The target is an acyl-CoA thioesterase from Legionellaceae.

Target sequence: MLVNKFLATESAATFRVYVEDTDLMGIVYHSNYLYFFERARTEMFRNAGLSLTMMAKHGTHFAIHEVQLKYHAPARLDDLLTIKTSCENIRASTLVFNQFIHNESGNLLCEAIVRVVCVNNELKPKRLPKEFIGGN

Starting antibody Fv, with heavy (HC) and light (LC) chains each numbered sequentially: VH: QITLKESGPTLVKPTQTLTLTCTFSGFSLDTSSIRISWIRQPPGKALEWLALIRWEGQKFNNPSLKSRLTVTKDTSKNQVVLTMTNMDPVDTATYYCARLNFVTDEMYWGQGTLVTVSS VL: DIQMTQSPSSLSTSVGDRVTITCRASQGISILLAWYQQKPGKAPKLLIYEASNRESGVASRFSGSGSGTDFTFTISSLQPEDVATYFCQQRSQAPYTFGQGTKLEIK

A model of the two together, with the target as the first chain:
């Protein structure tokens, strides 16, 4: 199935921690991890040939339903973070992203489970479109 | 201590169905970072990835073997089972199960089991 | 499917020499590339993950580099115990394909 190609993709994206991401002590502020996770999901879509703007032009949007975070260790200024992302399809309109952030030493810093719902322009749930799975 | 062990028949006749069981200990297949894979290696040849199953039950099969492969899990028994239909002598290989932690990249292999397909 | 082209297919060199093995992916795989060592009759052993990170307990003479499509594995000073076949594997998209392997021998 073409849906299986996107779901079979595992993604890695890297981002440097800058001053703007941190508090005075040079540690990433707890809510700013959500930005790193979001960028990583966006890059996963992009690598599958899907951009958020292209999907929006075709009436497809994703609304966050739930985010669960676990903090294991701090990310620090100048760290190069690797965000690893995989995705599963639970229901016809629902995706769950499993995401993990580690530093250059391989230490797990933060992890997230992000539940999203595919919605139309009226923010009502809709089935995942066939083109979401990407073409051949 | 993490261990994996492949079990099943070592000799199969052409056209028969192969069923291999991976029994593991020292971890549970209930953590979202864990994958169990099946990989084979014909004697003297390259490794070939066959299939994978995740903790939530999501599965991916090598499309070159797509209709021949079935992977299932039984988390209460700490087992993952590979079924491969219509065996042929070219399927003679050592079959491995392996555990990958997607987050830490730690990887553990079973010892492998040689499966010979001949009449 | 992502094809992994590994070279050379075999290599014979001397103890102490620098060994270089390359792996090319047919499409971008970011850093999702692993290197394995396999000795006869044994299961493969993971040496390098995410293109450049050494697995725990792996000697410092082993290293990896690259991203995207072109990857390099290096043994800085070959030791007798390094005689083995070496494989790359992409972990970006199922099927998670392996390179054809490089058989390393000491002359």
């Amino acid at each position: 199935m073409l849906v299986n190609k996107f779901l079979a993709t595992e993604s890695a994206a890297t981002f440097r921690v800058y001053v703007e991401d941190t508090d005075l002590m040079g540690i990433v502020y707890h809510s700013n991890y959500l930005y790193f996770f979001e960028r990583a999901r966006t890059e996963m879509f992009r690598n599958a040939g899907l951009s958020l703007t292209m999907m929006a032009k075709h009436g497809t949007h994703f609304a966050i339903h739930e985010v669960q975070l676990k903090y294991h260790a701090p990310a620090r200024l100048d760290d190069l973070l690797t965000i690893k992302t995989s995705c599963e399809n639970i229901r016809a309109s629902t995706l769950v992203f499993n995401q993990f952030i580690h530093n250059e030493s391989g230490n797990l810093l933060c992890e997230a489970i992000v539940r999203v719902v595919c919605v139309n322009n009226e923010l009502k749930p809709k089935r995942l479109p066939k083109e979401f799975i990407g073409g051949n | 201590q993490i261990t994996l062990k492949e079990s099943g028949p070592t000799l199969v006749k052409p056209t028969q169905t192969l069923t291999l069981t991976c029994t593991f200990s020292g971890f549970s297949l209930d953590t979202s970072s864990i994958r169990i894979s099946w990989i084979r290696q014909p004697p003297g040849k390259a490794l070939e990835w066959l299939a994978l199953i995740r903790w939530e039950g999501q599965k991916f099969n090598n499309p070159s073997l797509k209709s021949r492969l079935t992977v299932t899990k039984d988390t209460s028994k700490n087992q993952v089972v590979l079924t491969m239909t219509n065996m042929d002598p070219v399927d003679t290989a050592t079959y491995y199960c392996a555990r990958l932690n997607f987050v830490t990249d730690e990887m553990y292999w079973g010892q492998g089991t040689l499966v010979t397909v001949s009449s | 499917d992502i094809q992994m082209t590994q070279s050379p297919s075999s290599l014979s060199t001397s103890v102490g020499d620098r060994v270089t093995i390359t792996c090319r992916a047919s499409q971008g795989i970011s850093i999702l590339l692993a290197w394995y060592q396999q000795k006869p009759g044994k299961a493969p052993k993971l040496l390098i993950y995410e293109a450049s990170n050494r697995e725990s307990g792996v000697a410092s003479r082993f290293s990896g580099s690259g991203s995207g499509t072109d990857f390099t594995f290096t043994i800085s000073s070959l030791q007798p115990e390094d005689v083995a076949t070496y494989f790359c594997q992409q972990r970006s998209q199922a099927p998670y394909t392996f390179g054809q392997g490089t058989k390393l021998e000491i002359k």

Every structure and binding outcome here is a prediction, with no experimental measurement behind it.

Round 1 makes the substitution HC p.Arg54Lys in CDR-H2. The arginine forms a salt bridge with target Glu10 and hydrogen-bonds to the backbone of Cys87. Once lysine is in the sequence, predicted affinity is higher, and the change is kept. The lysine rests against target Thr9 and hydrogen-bonds to Thr9 and Ser86. Its compact charged tip may fit this polar patch better than arginine's broad one.

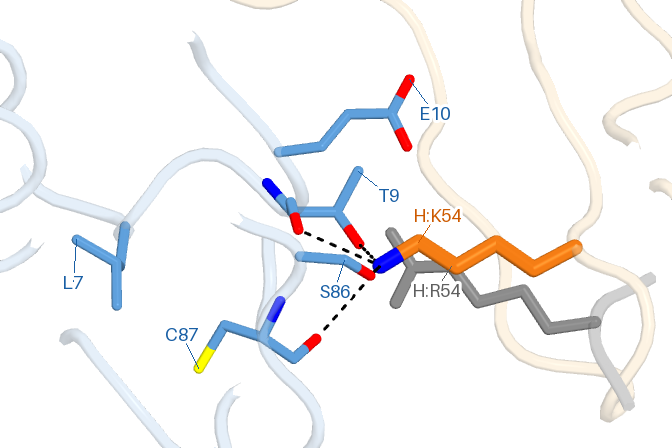
HC p.Arg54Lys, with the old side chain in gray, the new one in orange, and target Leu7, Thr9, Glu10, Ser86 and Cys87 in blue. Each close-up shows one of several predicted models, with close polar atoms joined by dashes; the text counts only contacts that most of the models share.

Round 2 tries HC p.Phe102Asn in CDR-H3. The phenylalanine lies against target Glu10, Lys84, Thr85 and Phe100, and its backbone hydrogen-bonds to Lys84. The predicted direction for binding is sharply downward. No reliable bound arrangement emerges, perhaps because a small polar amide cannot cover the same surface as the ring.

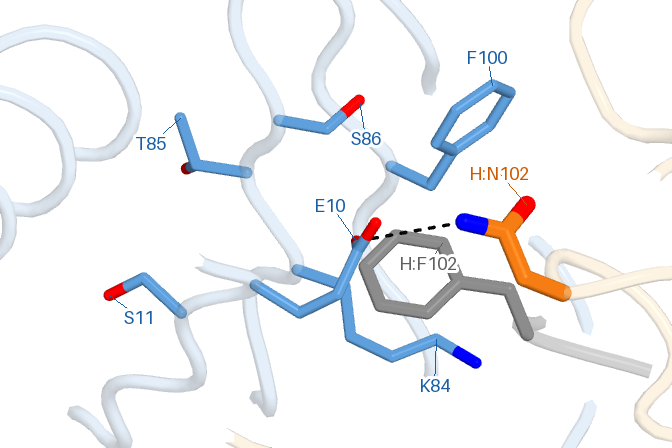
HC p.Phe102Asn beside target Glu10, Lys84, Thr85 and Phe100.

Round 3 replaces the same ring, with the same contacts, through HC p.Phe102Leu. What this does, basically, is greatly reduce predicted binding. Again the antibody cannot be placed with confidence. Leucine is hydrophobic too, so the site probably needs the size or flat shape of the phenylalanine, which stays.

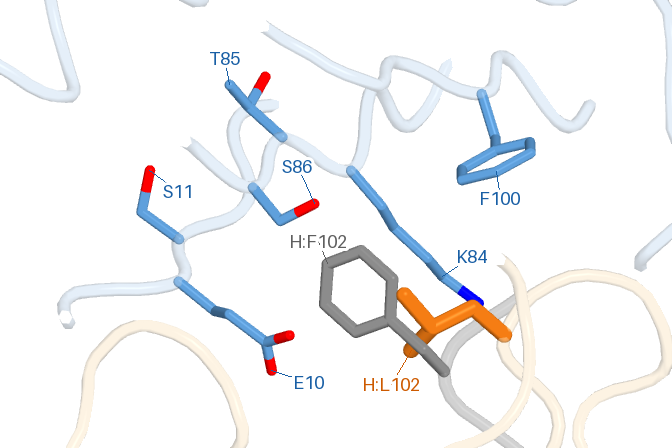
HC p.Phe102Leu beside target Glu10, Lys84, Thr85 and Phe100.

Round 4 pairs HC p.Lys54His with HC p.Val103Phe. The lysine bonds to target Thr9 and Ser86, while the valine touches target Phe100. The modelling suggests that the pair severely hinders recognition, and both are dropped. There is no dependable complex to inspect. Histidine may lack lysine's reach and charge, or the new phenylalanine may crowd CDR-H3.

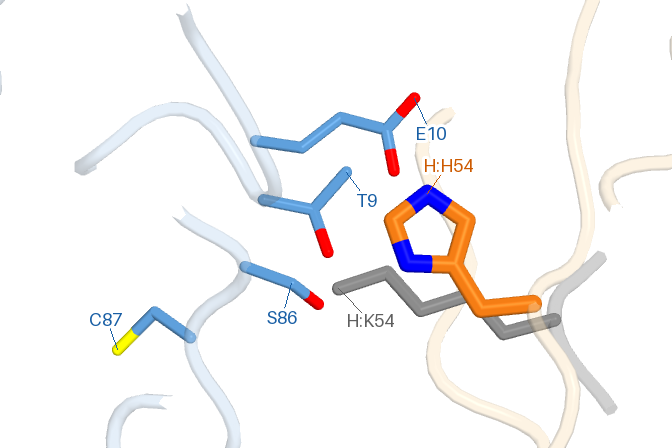
HC p.Lys54His, laid onto the earlier design's pose, with target Thr9, Glu10, Ser86 and Cys87.

Round 5 combines HC p.Ser32Pro, HC p.Val103Glu, LC p.Leu32Phe and LC p.Ser92Leu. HC Ser32 has no stable partner, and HC Val103 touches target Phe100. LC Leu32 sits against target Ala12 and Thr14, and LC Ser92 bonds backbone to backbone with Ala12. Introduced together, they are a predicted improvement, and all four join the best design so far.

The antibody shifts on the target. HC Glu103 lies against target Phe100, His102 and Leu108, hydrogen-bonding to His102 through its side chain and to Lys84 and His102 through its backbone. LC Phe32 meets target Glu10 and Ser11, LC Leu92 meets Thr9, and HC Pro32 only grazes the target. Glutamate's length and polar tip plausibly help, though this round cannot assign credit.

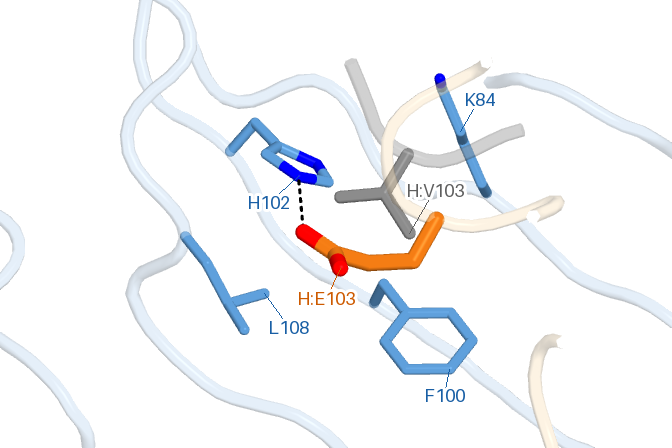
HC p.Val103Glu with target Lys84, Phe100, His102 and Leu108.

Round 6 applies two reversions, HC p.Glu103Val and LC p.Phe32Leu. The glutamate engages the patch around target His102, and the ring covers target Glu10 and Ser11. The computed result is impaired binding, so neither is kept. Valine still touches Phe100 but has no side-chain bond to His102, and leucine merely brushes the target. At least one of the two larger residues appears to matter.

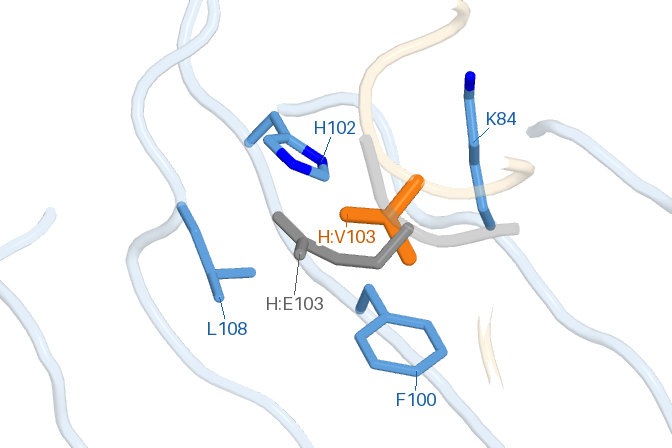
HC p.Glu103Val with target Lys84, Phe100, His102 and Leu108.

Round 7 brings HC p.Phe60Tyr, HC p.Phe102Pro, LC p.Phe32Tyr and LC p.Glu50Leu. HC Phe60 rests on target Leu7 and Ala8, HC Phe102 on the patch around Thr85, and LC Phe32 on Glu10 and Ser11. LC Glu50 skims target Lys84. With these in the sequence, affinity is expected to be far lower, and the set is discarded. No convincing complex forms. Losing the HC Phe102 ring is the likeliest cause, given rounds 2 and 3.

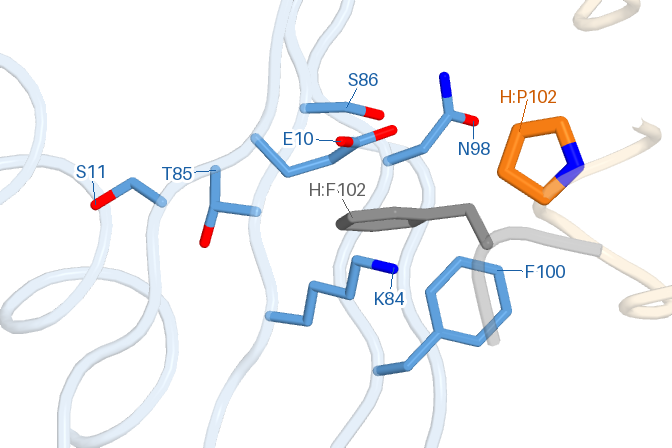
HC p.Phe102Pro near target Glu10, Lys84, Thr85, Ser86 and Phe100.

Round 8 tests HC p.Ser33Leu, HC p.Gly57Lys, HC p.Phe60Ile and HC p.Glu103Met. On the target, the serine touches Phe100, the glycine's backbone bonds to Glu88, the ring covers Leu7 and Ala8, and the glutamate bonds to Lys84 and His102. Predicted binding heads steeply downward, so none carries forward. HC Lys57 finds no lasting partner, its CDR-H2 neighbours lose backbone bonds to target Glu88, and HC Met103 keeps only packing contacts. Glycine may permit a loop shape that lysine resists.

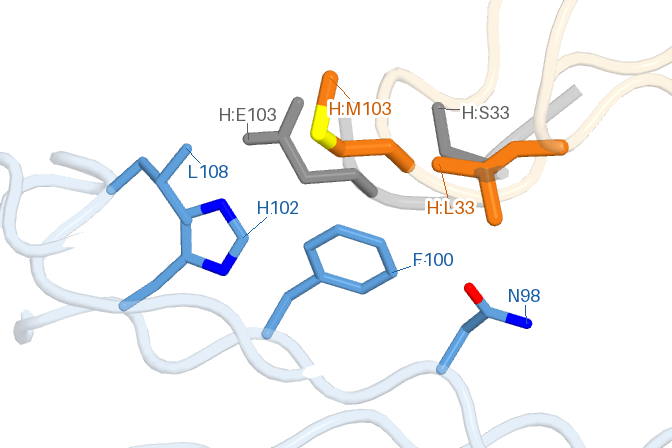
HC p.Glu103Met and HC p.Ser33Leu with target Asn98, Phe100, His102 and Leu108.

Round 9 makes HC p.Ser33Thr, HC p.Lys54Ser, HC p.Gly57Ser and LC p.Leu92Phe. By now HC Lys54 bonds to target Ser86 and the backbones of Leu7 and Cys87. The serine, glycine and leucine contact target Phe100, Glu88 and Thr9, respectively. What the set does is cut predicted binding sharply, and it is dropped. LC Phe92 gains contact with target Glu10, but HC Ser54 hardly reaches the target, and CDR-H2 again loses backbone bonds to Glu88. Removing the lysine, the glycine or both could explain this.

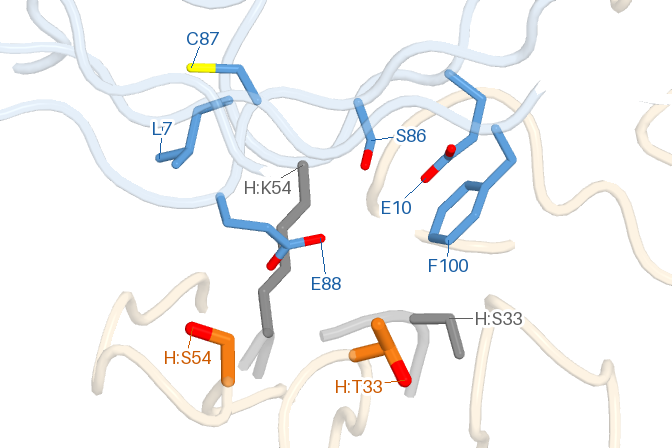
HC p.Lys54Ser and HC p.Ser33Thr with target Leu7, Ser86, Cys87, Glu88 and Phe100.

Round 10 introduces HC p.Pro32Ser, HC p.Lys54Asn, HC p.Phe102Gln and LC p.Gln93Met. HC Pro32 and LC Gln93 make only glancing contacts, while HC Lys54 bonds around target Ser86 and HC Phe102 packs around Thr85. The modelling suggests that recognition suffers badly, and the best design so far stands. The binding geometry is uncertain, as with every earlier replacement of HC Phe102, although the other substitutions may contribute.

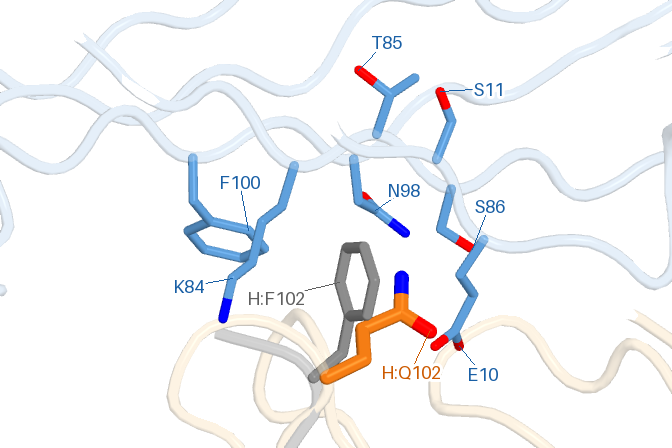
HC p.Phe102Gln, laid onto the earlier design's pose, with target Glu10, Lys84, Thr85, Ser86 and Phe100.

Round 11 tries HC p.Gln58Lys alone. The glutamine lies against target Glu88, bonds to it through its own backbone, and hydrogen-bonds to the backbone of Asn89. In this binder, lysine is a large predicted setback and is not kept. It contacts target Ile133 and Gly135 instead, while HC Trp55 and HC Glu56 lose their backbone bonds to Glu88. A positive charge near a glutamate sounds attractive, but hydrogen-bond geometry seems to count for more here.

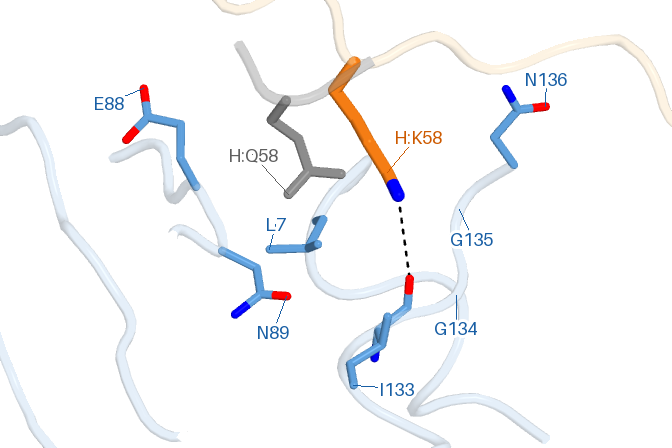
HC p.Gln58Lys with target Glu88, Asn89, Ile133 and Gly135.

Round 12 pairs HC p.Arg35Trp with LC p.Tyr96Phe. The arginine forms a salt bridge with target Glu10 and bonds to Ser86, and the tyrosine bonds to the backbone of target Ala8. The computed result is heavily impaired binding, so both are discarded. No trustworthy placement is found, possibly because the pair removes both the charge facing Glu10 and the hydroxyl facing Ala8.

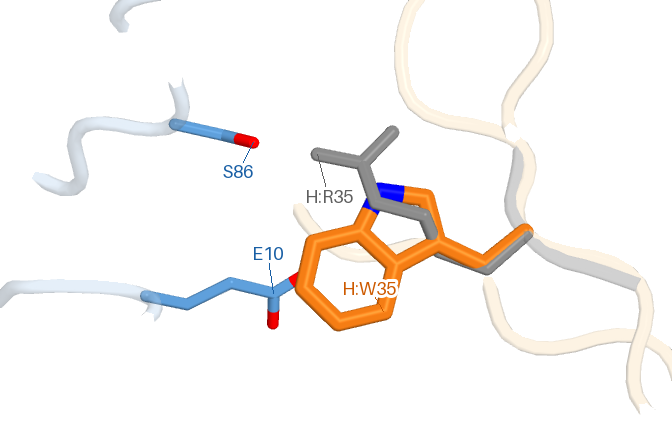
HC p.Arg35Trp, laid onto the earlier design's pose, with target Glu10 and Ser86.

Round 13 combines HC p.Lys54Arg, HC p.Glu56Ser, LC p.Phe32Leu and LC p.Leu92Ser. The lysine bonds around target Ser86, the glutamate's backbone bonds to Glu88, and the LC pair covers target Thr9 through Ser11. Once these are in, predicted affinity is lower, and they are set aside. HC Arg54 regains its salt bridge with target Glu10 and HC Ser56 bonds to Glu88, but HC Trp55 and HC Gly57 lose their backbone bonds there. Those losses may outweigh the gains.

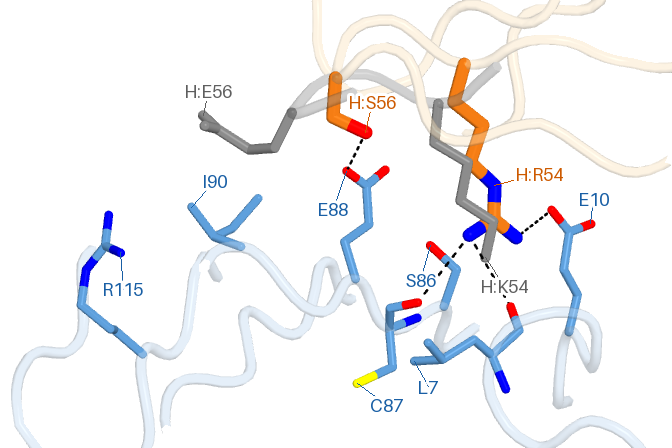
HC p.Lys54Arg and HC p.Glu56Ser with target Leu7, Glu10, Cys87, Glu88 and Arg115.

Round 14 tests HC p.Glu56Ser, HC p.Glu103Gln, LC p.Glu50Lys and LC p.Tyr96Leu. In that order, the old residues bond to target Glu88, bond to Lys84 and His102, skim Lys84, and bond to Ala8. The predicted direction is downward, and none is retained. The antibody shifts, HC Gln103 packs without the glutamate's hydrogen bonds, and LC Leu96 has no steady partner. These lost bonds may be responsible, despite a new salt bridge from HC Lys54 to target Glu88.

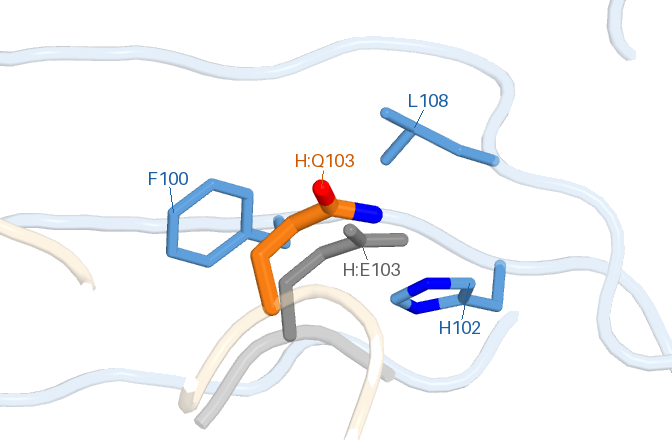
HC p.Glu103Gln with target Phe100, His102 and Leu108.

Round 15 pairs HC p.Asp105Ser with LC p.Arg91Asn. The aspartate forms a salt bridge with target Lys84, and the arginine has no consistent target contact. What the pair does is boost predicted binding, and both are kept. HC Ser105 hydrogen-bonds to Lys84, and LC Asn91 just brushes target Glu10. Nearby, LC Phe32 gains contact with target Ala12, and LC Gln93 bonds to Thr9. The LC loops may settle more closely, since the substituted residues' own contacts do not explain the gain.

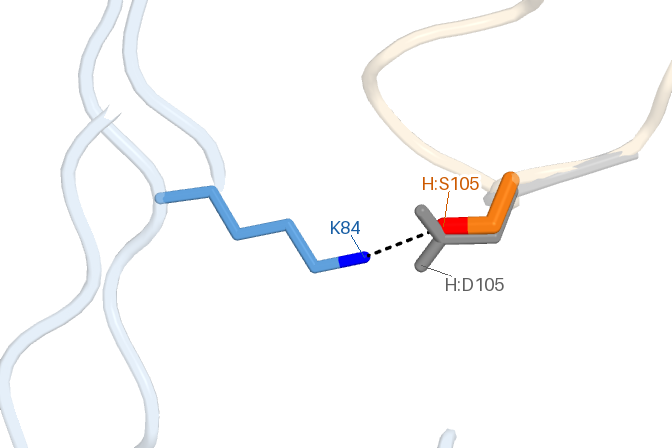
HC p.Asp105Ser beside target Lys84.

The round 15 design is the best overall and is predicted to bind far better than the start. It carries HC p.Ser32Pro, p.Arg54Lys, p.Val103Glu and p.Asp105Ser, plus LC p.Leu32Phe, p.Arg91Asn and p.Ser92Leu.

Final sequence: VH: QITLKESGPTLVKPTQTLTLTCTFSGFSLDTPSIRISWIRQPPGKALEWLALIKWEGQKFNNPSLKSRLTVTKDTSKNQVVLTMTNMDPVDTATYYCARLNFETSEMYWGQGTLVTVSS VL: DIQMTQSPSSLSTSVGDRVTITCRASQGISIFLAWYQQKPGKAPKLLIYEASNRESGVASRFSGSGSGTDFTFTISSLQPEDVATYFCQQNLQAPYTFGQGTKLEIK

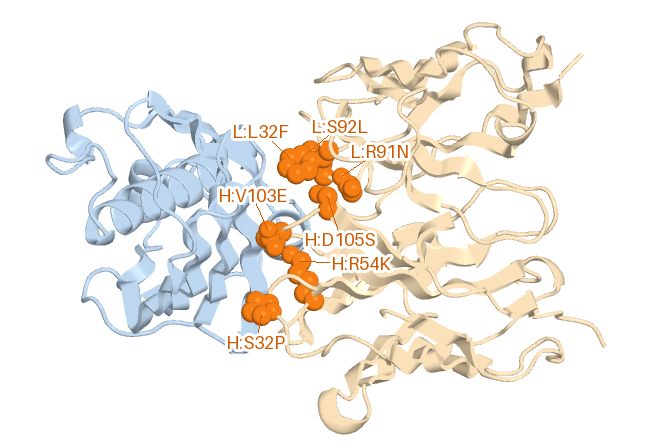
The whole final complex, with the target in pale blue, the binder in pale orange, and side chains that differ from the start as orange spheres.

Against this target, the predictions most clearly favor an aromatic ring, HC Phe102, over the patch around target Thr85 and Phe100. Single substitutions also favor lysine over arginine at HC 54, near target Ser86, and glutamine over lysine at HC 58, where the CDR-H2 backbone holds target Glu88. Grouped substitutions lend less direct support to positive HC Arg35 facing target Glu10, flexible HC Gly57, hydrogen-bonding HC Glu103 and LC Tyr96, and small neutral polar residues at HC 105 and LC 91. They also favor hydrophobic LC Phe32 and LC Leu92 along target Thr9 to Ala12. The changes to avoid, on these predictions, are those that remove the HC Phe102 ring, strip Glu10 of its positive partners, or pull the CDR-H2 backbone away from Glu88.